The target is a DUF4468 domain-containing protein from Ignavibacteria, and the chain shown may be a single domain of it.

Target sequence: MKTFFSLFFFATLAFAQSENWIPVYSDEDKSAYINVTGLNAYQEGDIFVWIQEEYSNALQMEEIDEKIYKVKSYYMISKELKRYSLLDVIYYDEDSNVVKSYSYEHKYDKPEFKYSSPILKNTDMEKILAKCLEVIGNTKP

The site combines strands rich in tyrosine and aliphatic residues with loops that carry both hydrophobic and charged side chains. The binder is a three-helix miniprotein of 77 residues that meets this surface mainly through helix 1.

Starting binder sequence: SSKTYKNLYLQIAYLTVMGAITLMEKHGVKDEELLEEIKRLYEALIEDKESDEDNIEELKKIIKELKKIIKKLKEKQ

Modelled complex:
Amino acid sequence: MKTFFSLFFFATLAFAQSENWIPVYSDEDKSAYINVTGLNAYQEGDIFVWIQEEYSNALQMEEIDEKIYKVKSYYMISKELKRYSLLDVIYYDEDSNVVKSYSYEHKYDKPEFKYSSPILKNTDMEKILAKCLEVIGNTKP
Amino acid sequence: SSKTYKNLYLQIAYLTVMGAITLMEKHGVKDEELLEEIKRLYEALIEDKESDEDNIEELKKIIKELKKIIKKLKEKQ
Repeated sequence: MKTFFSLFFFATLAFAQSENWIPVYSDEDKSAYINVTGLNAYQEGDIFVWIQEEYSNALQMEEIDEKIYKVKSYYMISKELKRYSLLDVIYYDEDSNVVKSYSYEHKYDKPEFKYSSPILKNTDMEKILAKCLEVIGNTKP
Repeated sequence: SSKTYKNLYLQIAYLTVMGAITLMEKHGVKDEELLEEIKRLYEALIEDKESDEDNIEELKKIIKELKKIIKKLKEKQ
């Protein structure tokens, strides 16, 4: 057993990497978290936040050959309008390898497509916005 | 669960709309009929998002139509 032990050791170190995620909601199918790093520096304007959803059971979609265990999504949220846009999404397998991503450059200015998605009551996005505002409020002087 | 799958298909459909619009702008396409078709598909997507129904097959259909539009946009070059 020569160099193979070194490879296993590096994989273990990657798993222990610190993350700045806090829980937002969970049910029997999934757990969802937001990354607070960008929120801690928030001052004004739109809220930009990564959400991570981890699934209890693998998901299988026609568009993606691999089984999906985790999704990270990047959102732009207007707290004033109570609306949002999805900017990026990354799909992961059980070992946290990227299996597919949809990435959209954020230079689009057409108003009819910016913030076209409402944040409705009793939805995941309402919970996400509420948690973002809680974090932002706790970090302001 | 069907709500989780619906949300994933909504994500793909939304980003495919944005991809089609970006491609139009990047290539300087001025086809107003095509833009209106994209807007109609986007409105259908939003209607499906706001529904409590399991609309996954309708979302897949929207994605398929948007992929046809993207193919047309690439061929106009």

All structures and binding effects described here are inferred by computation, not observed in experiments. Each round makes one or two swaps in the parent, the best design so far, and is judged against it. Swapped residues always belong to the binder.

## Round 1: Y5→I and I21→R

The variant with Y5→I and I21→R is predicted to behave as a severely compromised binder. Both positions lie on helix 1, where Y5 rests on target L59, Q60 and M61 and hydrogen-bonds to the Q60 backbone, while I21 meets target Y108 and F113. The variant cannot be placed reliably on the target, and neither swap can be singled out. The parent stays.

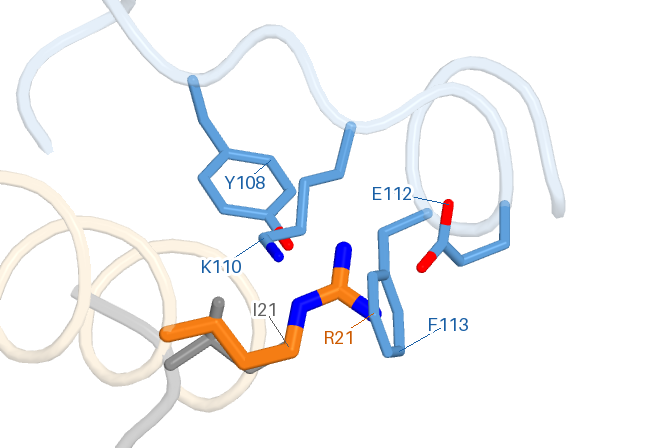
I21→R laid onto the parent's pose, with the old side chain gray, the new one orange, and target Y108, K110, E112 and F113 blue. Here and below, any dashes link polar atoms that lie close in one sampled model; the discussion ignores those that don't recur across predictions.

## Round 2: Y5→D and Y42→T

Computed for Y5→D with Y42→T: much weaker binding. The pair removes the ring that lies on target L59 to M61, and also the helix 2 tyrosine that touches target F113 and hydrogen-bonds to S116. Lost aromatic surface is a plausible cause, though no dependable pose emerges to confirm it. Both swaps are dropped.

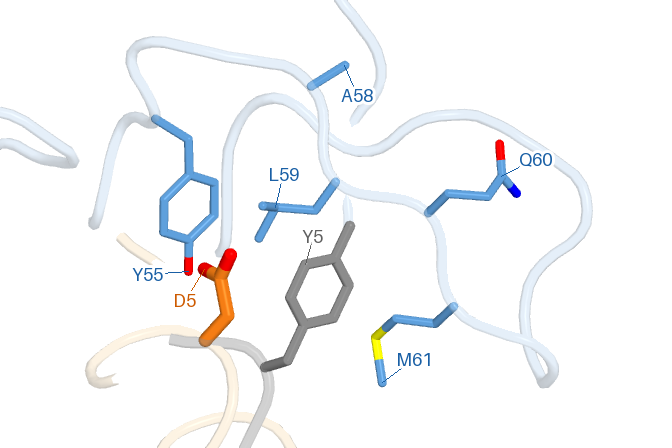
Y5→D laid onto the parent's pose, beside target Y55, L59, Q60 and M61.

## Round 3: E25→I and K49→R

With E25→I and K49→R, the binder is expected to grip the target far worse. In the parent, E25 on helix 1 lies against target Y108 and K110, and K49 on helix 2 grazes target Y84 and S117. Removing an acid beside a lysine may be costly, but the variant's placement is too uncertain to tell. Neither swap is kept.

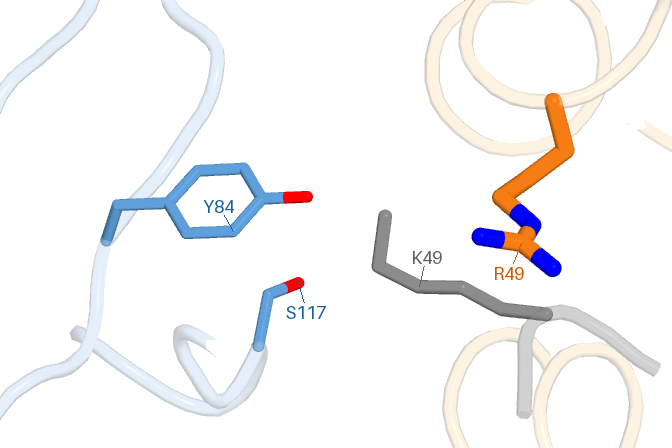
K49→R superimposed on the parent's pose, near target Y84 and S117.

## Round 4: Y14→S and I63→M

The computed binding call for Y14→S with I63→M is a loss. Y14 on helix 1 contacts target S85 and L86 and hydrogen-bonds to S85, whereas serine only brushes target Y84. On helix 3, position 63 loses its faint contact with target E63. The binder also takes a different pose, perhaps for want of the ring's support. The parent stands.

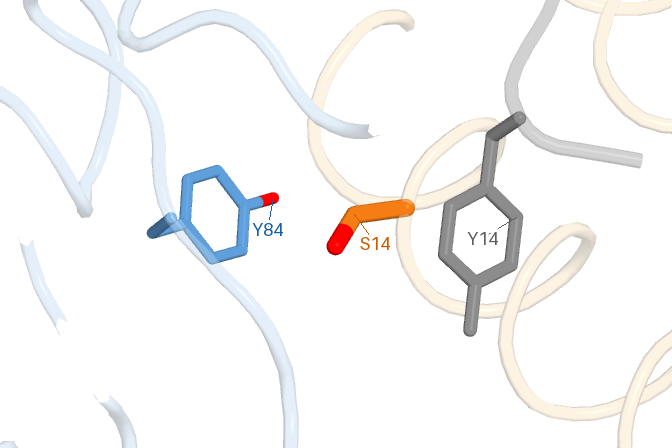
Y14→S near target Y84, with the parent laid onto the new pose.

## Round 5: Y5→V and K49→E

Carrying Y5→V and K49→E, the binder is predicted to attach with about equal firmness. Valine retains only a glancing contact with target L59, and binder Y14 leaves target L86. Glutamate, however, hydrogen-bonds to target Y84 and S117, which lysine scarcely reaches. The gain may offset the losses, or each may matter little. The parent is retained.

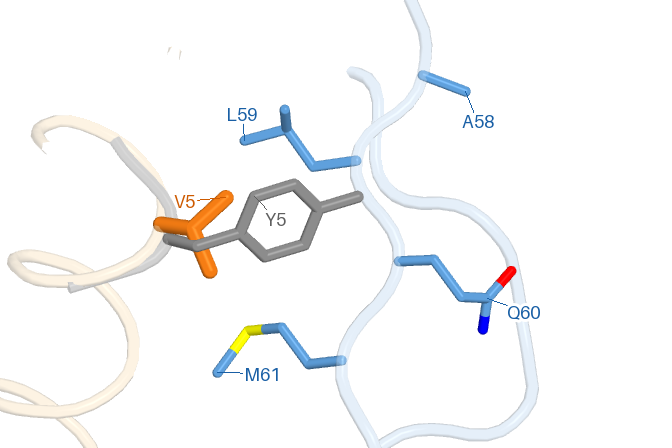
Y5→V beside target A58, L59, Q60 and M61.

## Round 6: M18→N and Y42→F

The variant with M18→N and Y42→F behaves as a compromised binder when modelled. M18 on helix 1 lies against target Y104 and F113. Asparagine keeps the first, loses the second, and hydrogen-bonds to target Y108 and the L86 backbone. F42 preserves the ring contacts but cannot hydrogen-bond to target S116, and binder Y14 trades target L86 for S117. The new polar bonds may not repay the cost of stripping water from an amide, although either swap could be responsible. Both are discarded.

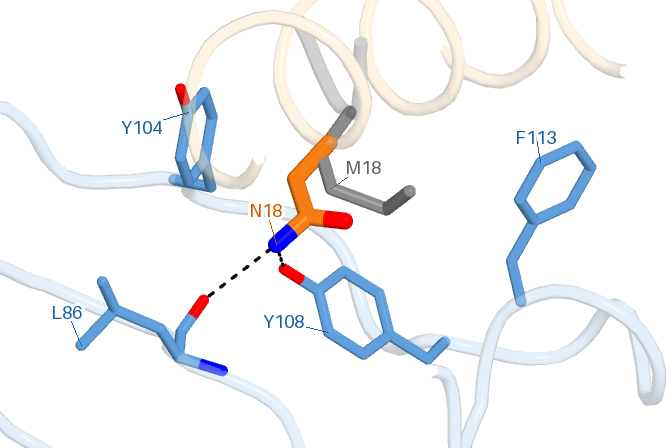
M18→N among target L86, Y104, Y108 and F113.

## Round 7: I12→V

Computed for I12→V: essentially unaltered binding. This helix 1 isoleucine spans target M61 and Y102, while valine, one carbon smaller, reaches only Y102. Elsewhere, binder Y42 gains a hydrogen bond to the target S116 backbone. The trim appears tolerable in this parent but is not adopted.

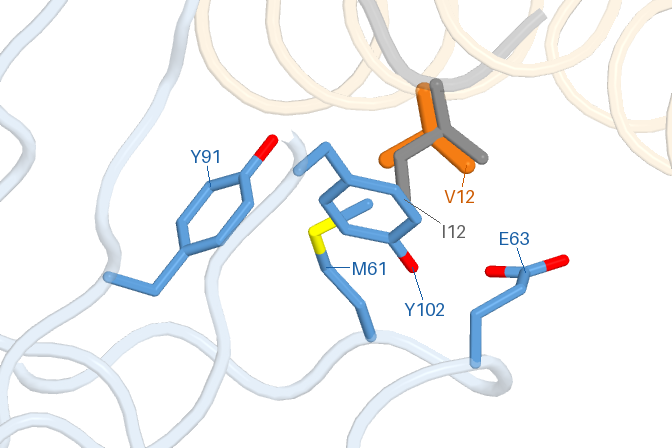
I12→V with target M61, E63, Y91 and Y102.

## Round 8: K39→R

With K39→R, the predicted grip on the target is about the same. Arginine preserves the salt bridge from helix 2 to target E112 but gives up contact with F113. Helix 1 loses contacts with target L87 and Y108 and gains one with K107. Either cation seems to serve, and lysine stays.

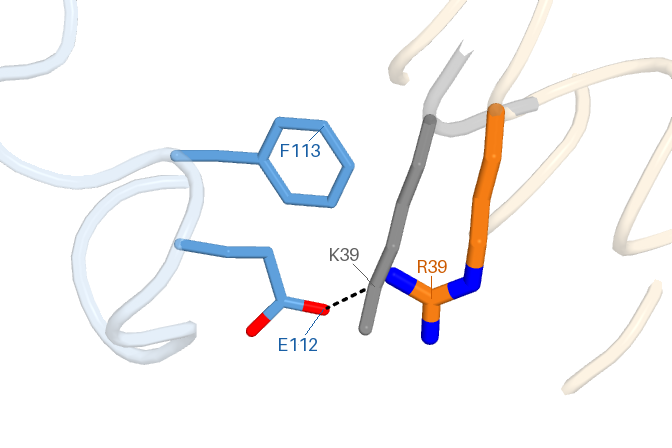
K39→R beside target E112 and F113.

## Round 9: T4→D and L73→I

The predicted binding call for T4→D with L73→I is a gain. T4, early in helix 1, touches target Y55 and L59. Aspartate stays against Y55 and forms a salt bridge with target K30, despite the like charge of nearby target D29. Position 73 on helix 3 has no lasting target contact before or after. The salt bridge is the likelier explanation, but the swaps are not tested apart. Both enter the new parent.

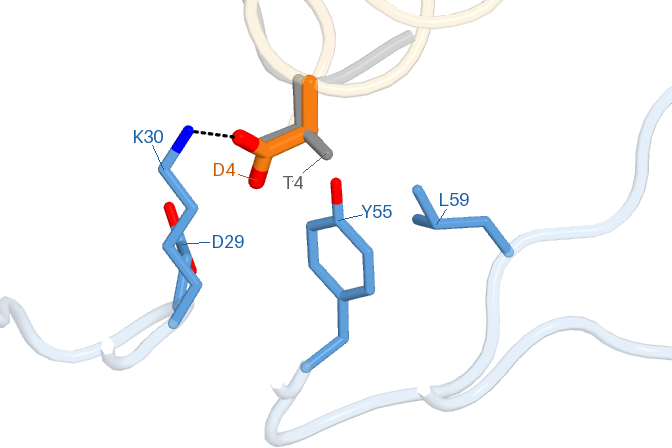
T4→D with target D29, K30, Y55 and L59.

## Round 10: S1→I

Carrying S1→I, the binder is expected to attach less firmly. The terminal serine only skims target D29 and L59, whereas isoleucine lies on L59 and hydrogen-bonds to D29 through its own backbone. These added contacts do not explain the loss. Serine is kept.

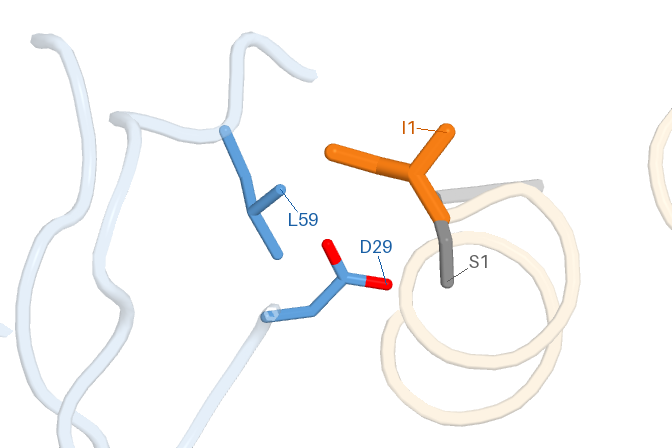
S1→I beside target D29 and L59.

## Round 11: G19→Q

Variant G19→Q is predicted to behave as an improved binder. Glycine hardly reaches target Y104, while glutamine extends from helix 1 to hydrogen-bond with the target S103 backbone. Farther along, binder T22 and K26 settle against target Y108, and K26 forms a salt bridge with target E105. Glutamine also favors a helix more than glycine does, so it may both add a bond and steady this stretch. The variant becomes the parent.

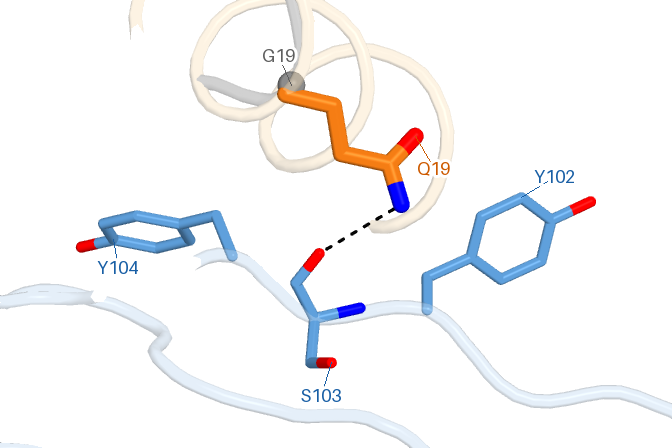
G19→Q with target Y102, S103 and Y104.

## Round 12: Y42→F

Computed for Y42→F: much weaker binding. In this parent, Y42 leans on target F113, and the variant has no trustworthy pose. Only a hydroxyl is removed, which suggests that it matters. Y42 hydrogen-bonds to target S116 in the starting design but not in this parent, so the contacts leave the size of the loss unexplained. Tyrosine stays.

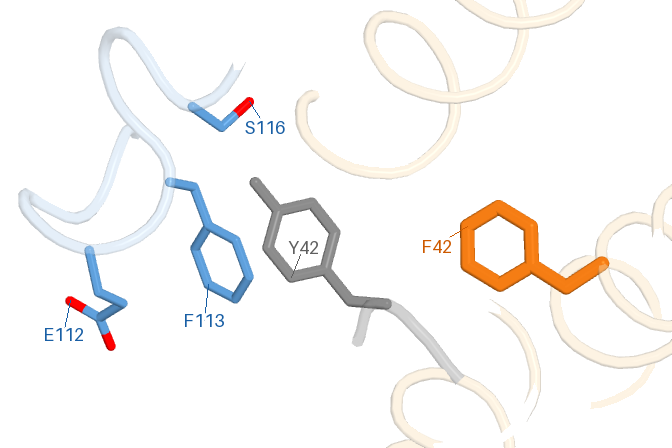
Y42→F laid onto the parent's pose, near target E112, F113 and S116.

## Round 13: Y14→W and L15→Y

With Y14→W and L15→Y, the modelled binder grips the target far worse. L15, in the middle of helix 1, nestles among target L86 to V89, Y102 and Y104. Tyrosine keeps only the aromatic partners, while W14 touches target S85, L86 and Y104. Some contacts appear elsewhere, but binder Q19 loses its bond to target S103, and binder T22 leaves target Y108. Together, the larger rings may keep the helix from seating closely. The parent is unchanged.

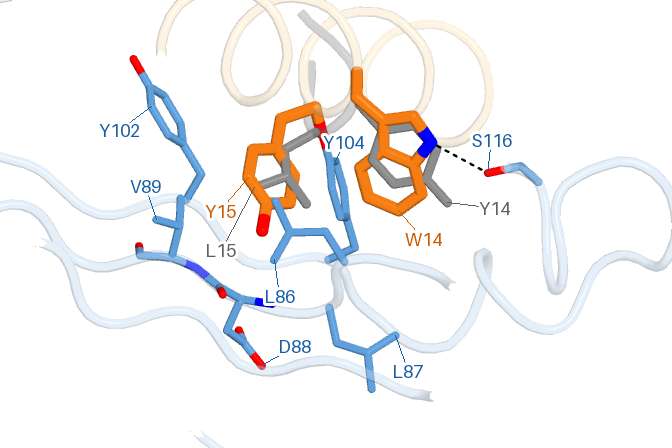
L15→Y and Y14→W with target L86 to V89, Y102, Y104 and S116.

## Round 14: K49→I and K67→S

The computed binding call for K49→I with K67→S is a large loss. In this parent, K49 hydrogen-bonds to target Y84 and S117, and K67 on helix 3 lightly touches target E63. An isoleucine side chain cannot make those bonds, and serine removes a positive charge near an acid. Without a reliable pose, the cause remains open. Neither swap is kept.

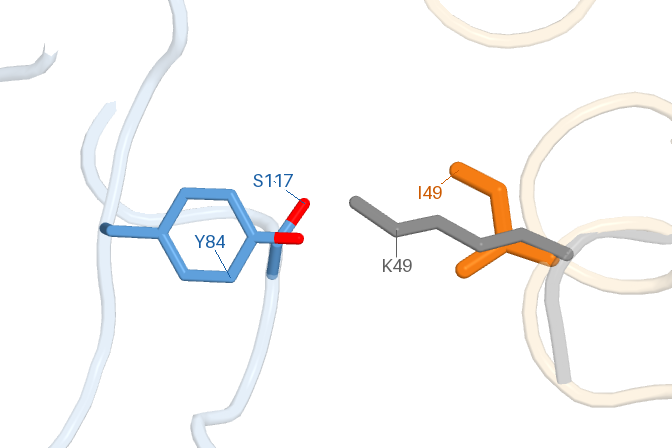
K49→I superimposed on the parent's pose, beside target Y84 and S117.

## Round 15: I12→V and K67→E

Carrying I12→V and K67→E, the binder is predicted to attach much less firmly. The pose changes, position 12 exchanges target M61, Y91 and Y102 for L59, and E67 has no stable partner on the target. Since I12→V alone is neutral in an earlier parent, repulsion between binder E67 and target E63 is a reasonable suspect, though the swaps may act together. Both are dropped.

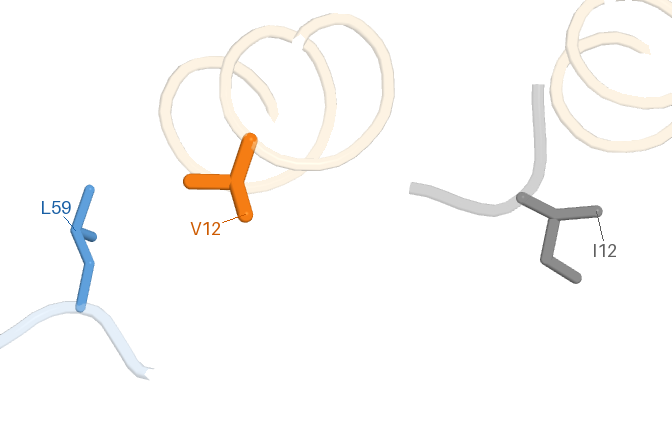
I12→V near target L59, with the parent laid onto the new pose.

## Round 16: I21→R and K49→M

The variant with I21→R and K49→M behaves, by prediction, as an improved binder. Position 21 keeps target F113 and loses K110. Methionine rests on target S117, giving up lysine's hydrogen bonds to Y84 and S117. Elsewhere, binder Q11 gains a hydrogen bond to target Y75, binder Y14 reaches target S116, and binder Y42 leaves target F113 and bonds to the S116 backbone.

The benefit may come from these indirect adjustments, and neither swap can claim it alone. I21→R also features in the large loss of round 1, a reminder that a pair's result need not hold for each member. Both swaps are carried forward.

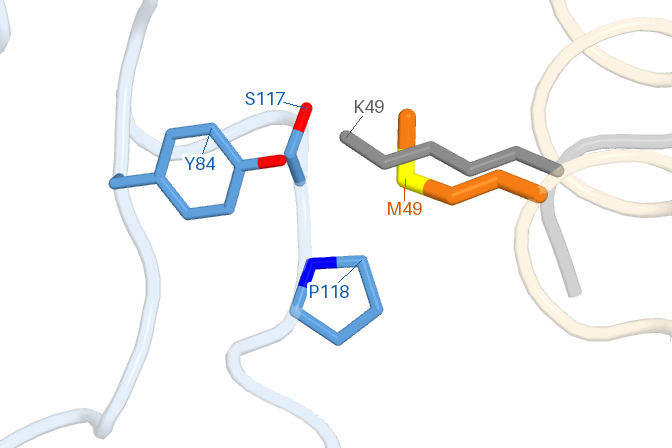
K49→M with target Y84, S117 and P118.

## Round 17: Y14→Q and L15→I

Computed for Y14→Q with L15→I: roughly unaltered binding. Glutamine replaces ring contacts at target L86 and S116 with hydrogen bonds to Y84 and S117. Isoleucine keeps target L86, V89 and Y102, exchanging L87 and Y104 for D88 and S103. Other hydrogen bonds are both made and broken. A long polar residue at 14 with an aliphatic one at 15 seems a workable alternative, but the parent stays.

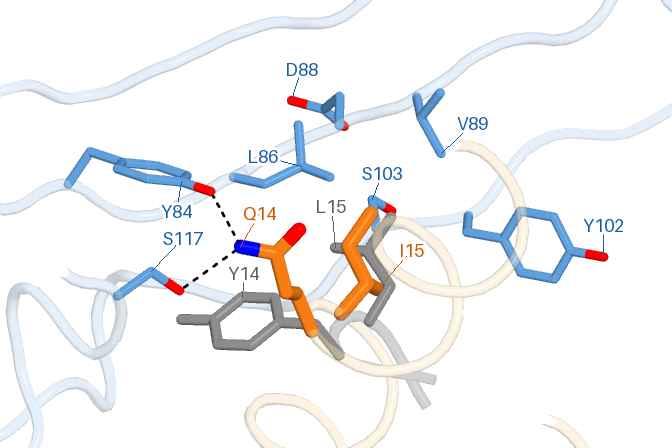
L15→I and Y14→Q with target Y84, L86, V89, Y102 and S117.

## Round 18: E50→K

With E50→K, the binder is expected to grip about as well as before. E50 on helix 2 lies against target P118 and L120, and lysine keeps only L120. Neither partner is charged, which may be why reversing the charge matters little. Glutamate is retained.

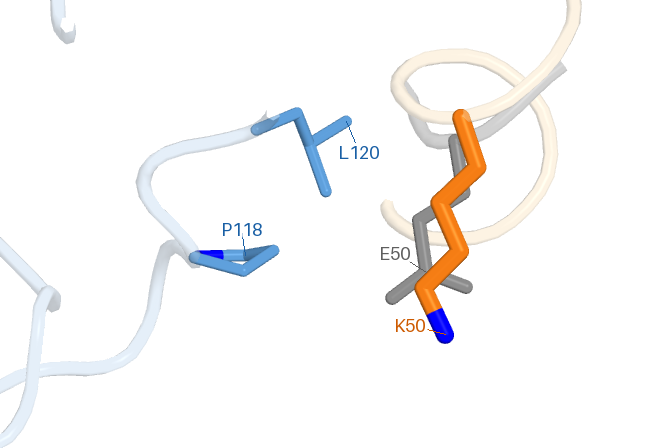
E50→K beside target P118 and L120.

## Round 19: Q11→E

The predicted binding call for Q11→E is a large loss. Q11 on helix 1 lies against target L86 and hydrogen-bonds to S73, Y75 and Y91. Glutamate has nearly the same shape, but it lacks the amide's ability to donate hydrogen bonds and carries a charge that is costly to bury. That is the probable cause, although the variant gives no credible pose to inspect. The parent stands.

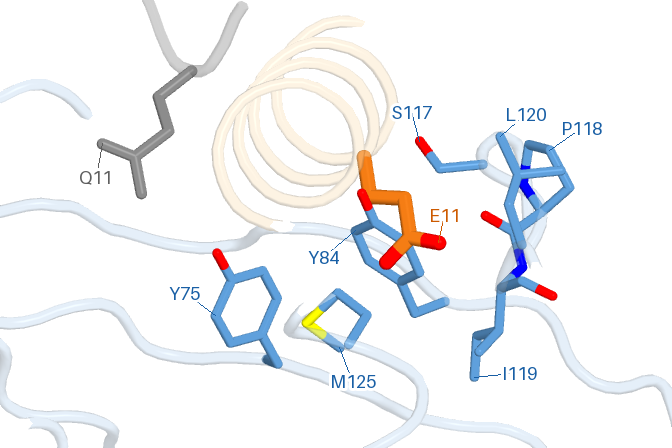
Q11→E laid onto the parent's pose, with target residues including Y75, Y84, P118 and L120.

## What the target favors

The best design is that of round 16, which carries T4→D, G19→Q, I21→R, K49→M and L73→I. It is predicted to bind far better than the starting design, and its interface is modelled with confidence.

Final binder sequence: SSKDYKNLYLQIAYLTVMQARTLMEKHGVKDEELLEEIKRLYEALIEDMESDEDNIEELKKIIKELKKIIKKIKEKQ

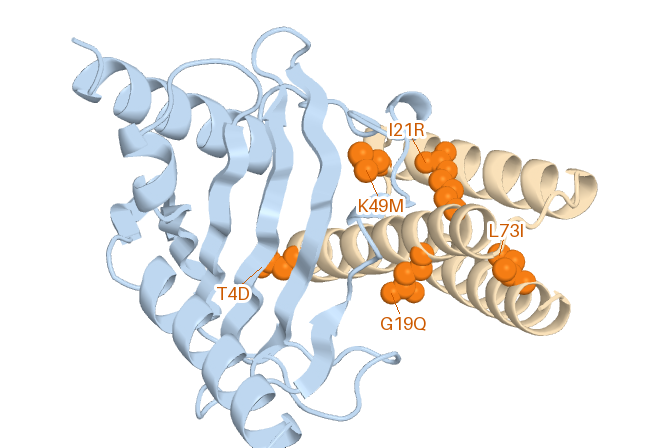
The final complex, with the target pale blue, the binder pale orange, and side chains that differ from the start as orange spheres.

The predictions favor a helix with a hydrophobic face and well-placed neutral polar groups. Binder Y5, L8, Y9 and I12 cover the region around target M61, binder L15 sits among target L86, V89 and Y102, and binder M18 meets target Y104 and F113. Glutamine is favored at 11, facing the target's hydroxyls, and at 19, reaching its backbone. Position 14 appears to need the reach of tyrosine or glutamine, and position 15 an aliphatic side chain. On helix 2, tyrosine is preferred at 42.

Around this core, the modelled charges complement the target's: binder K3, D4, E25, K26 and K60 pair with target D124, K30, K110, E105 and E62, respectively. Binder R21 and M49 are favored as a pair, while arginine at 39 and lysine at 50 make little difference.

The clearest things to avoid, each from a lone swap, are glutamate at 11, phenylalanine at 42 and isoleucine at 1. With less certainty, the predictions for paired swaps also disfavor enlarging 14 and 15 together, short polar residues at 5, 14 or 18, and removing the charge of E25 or the positive charge of K67.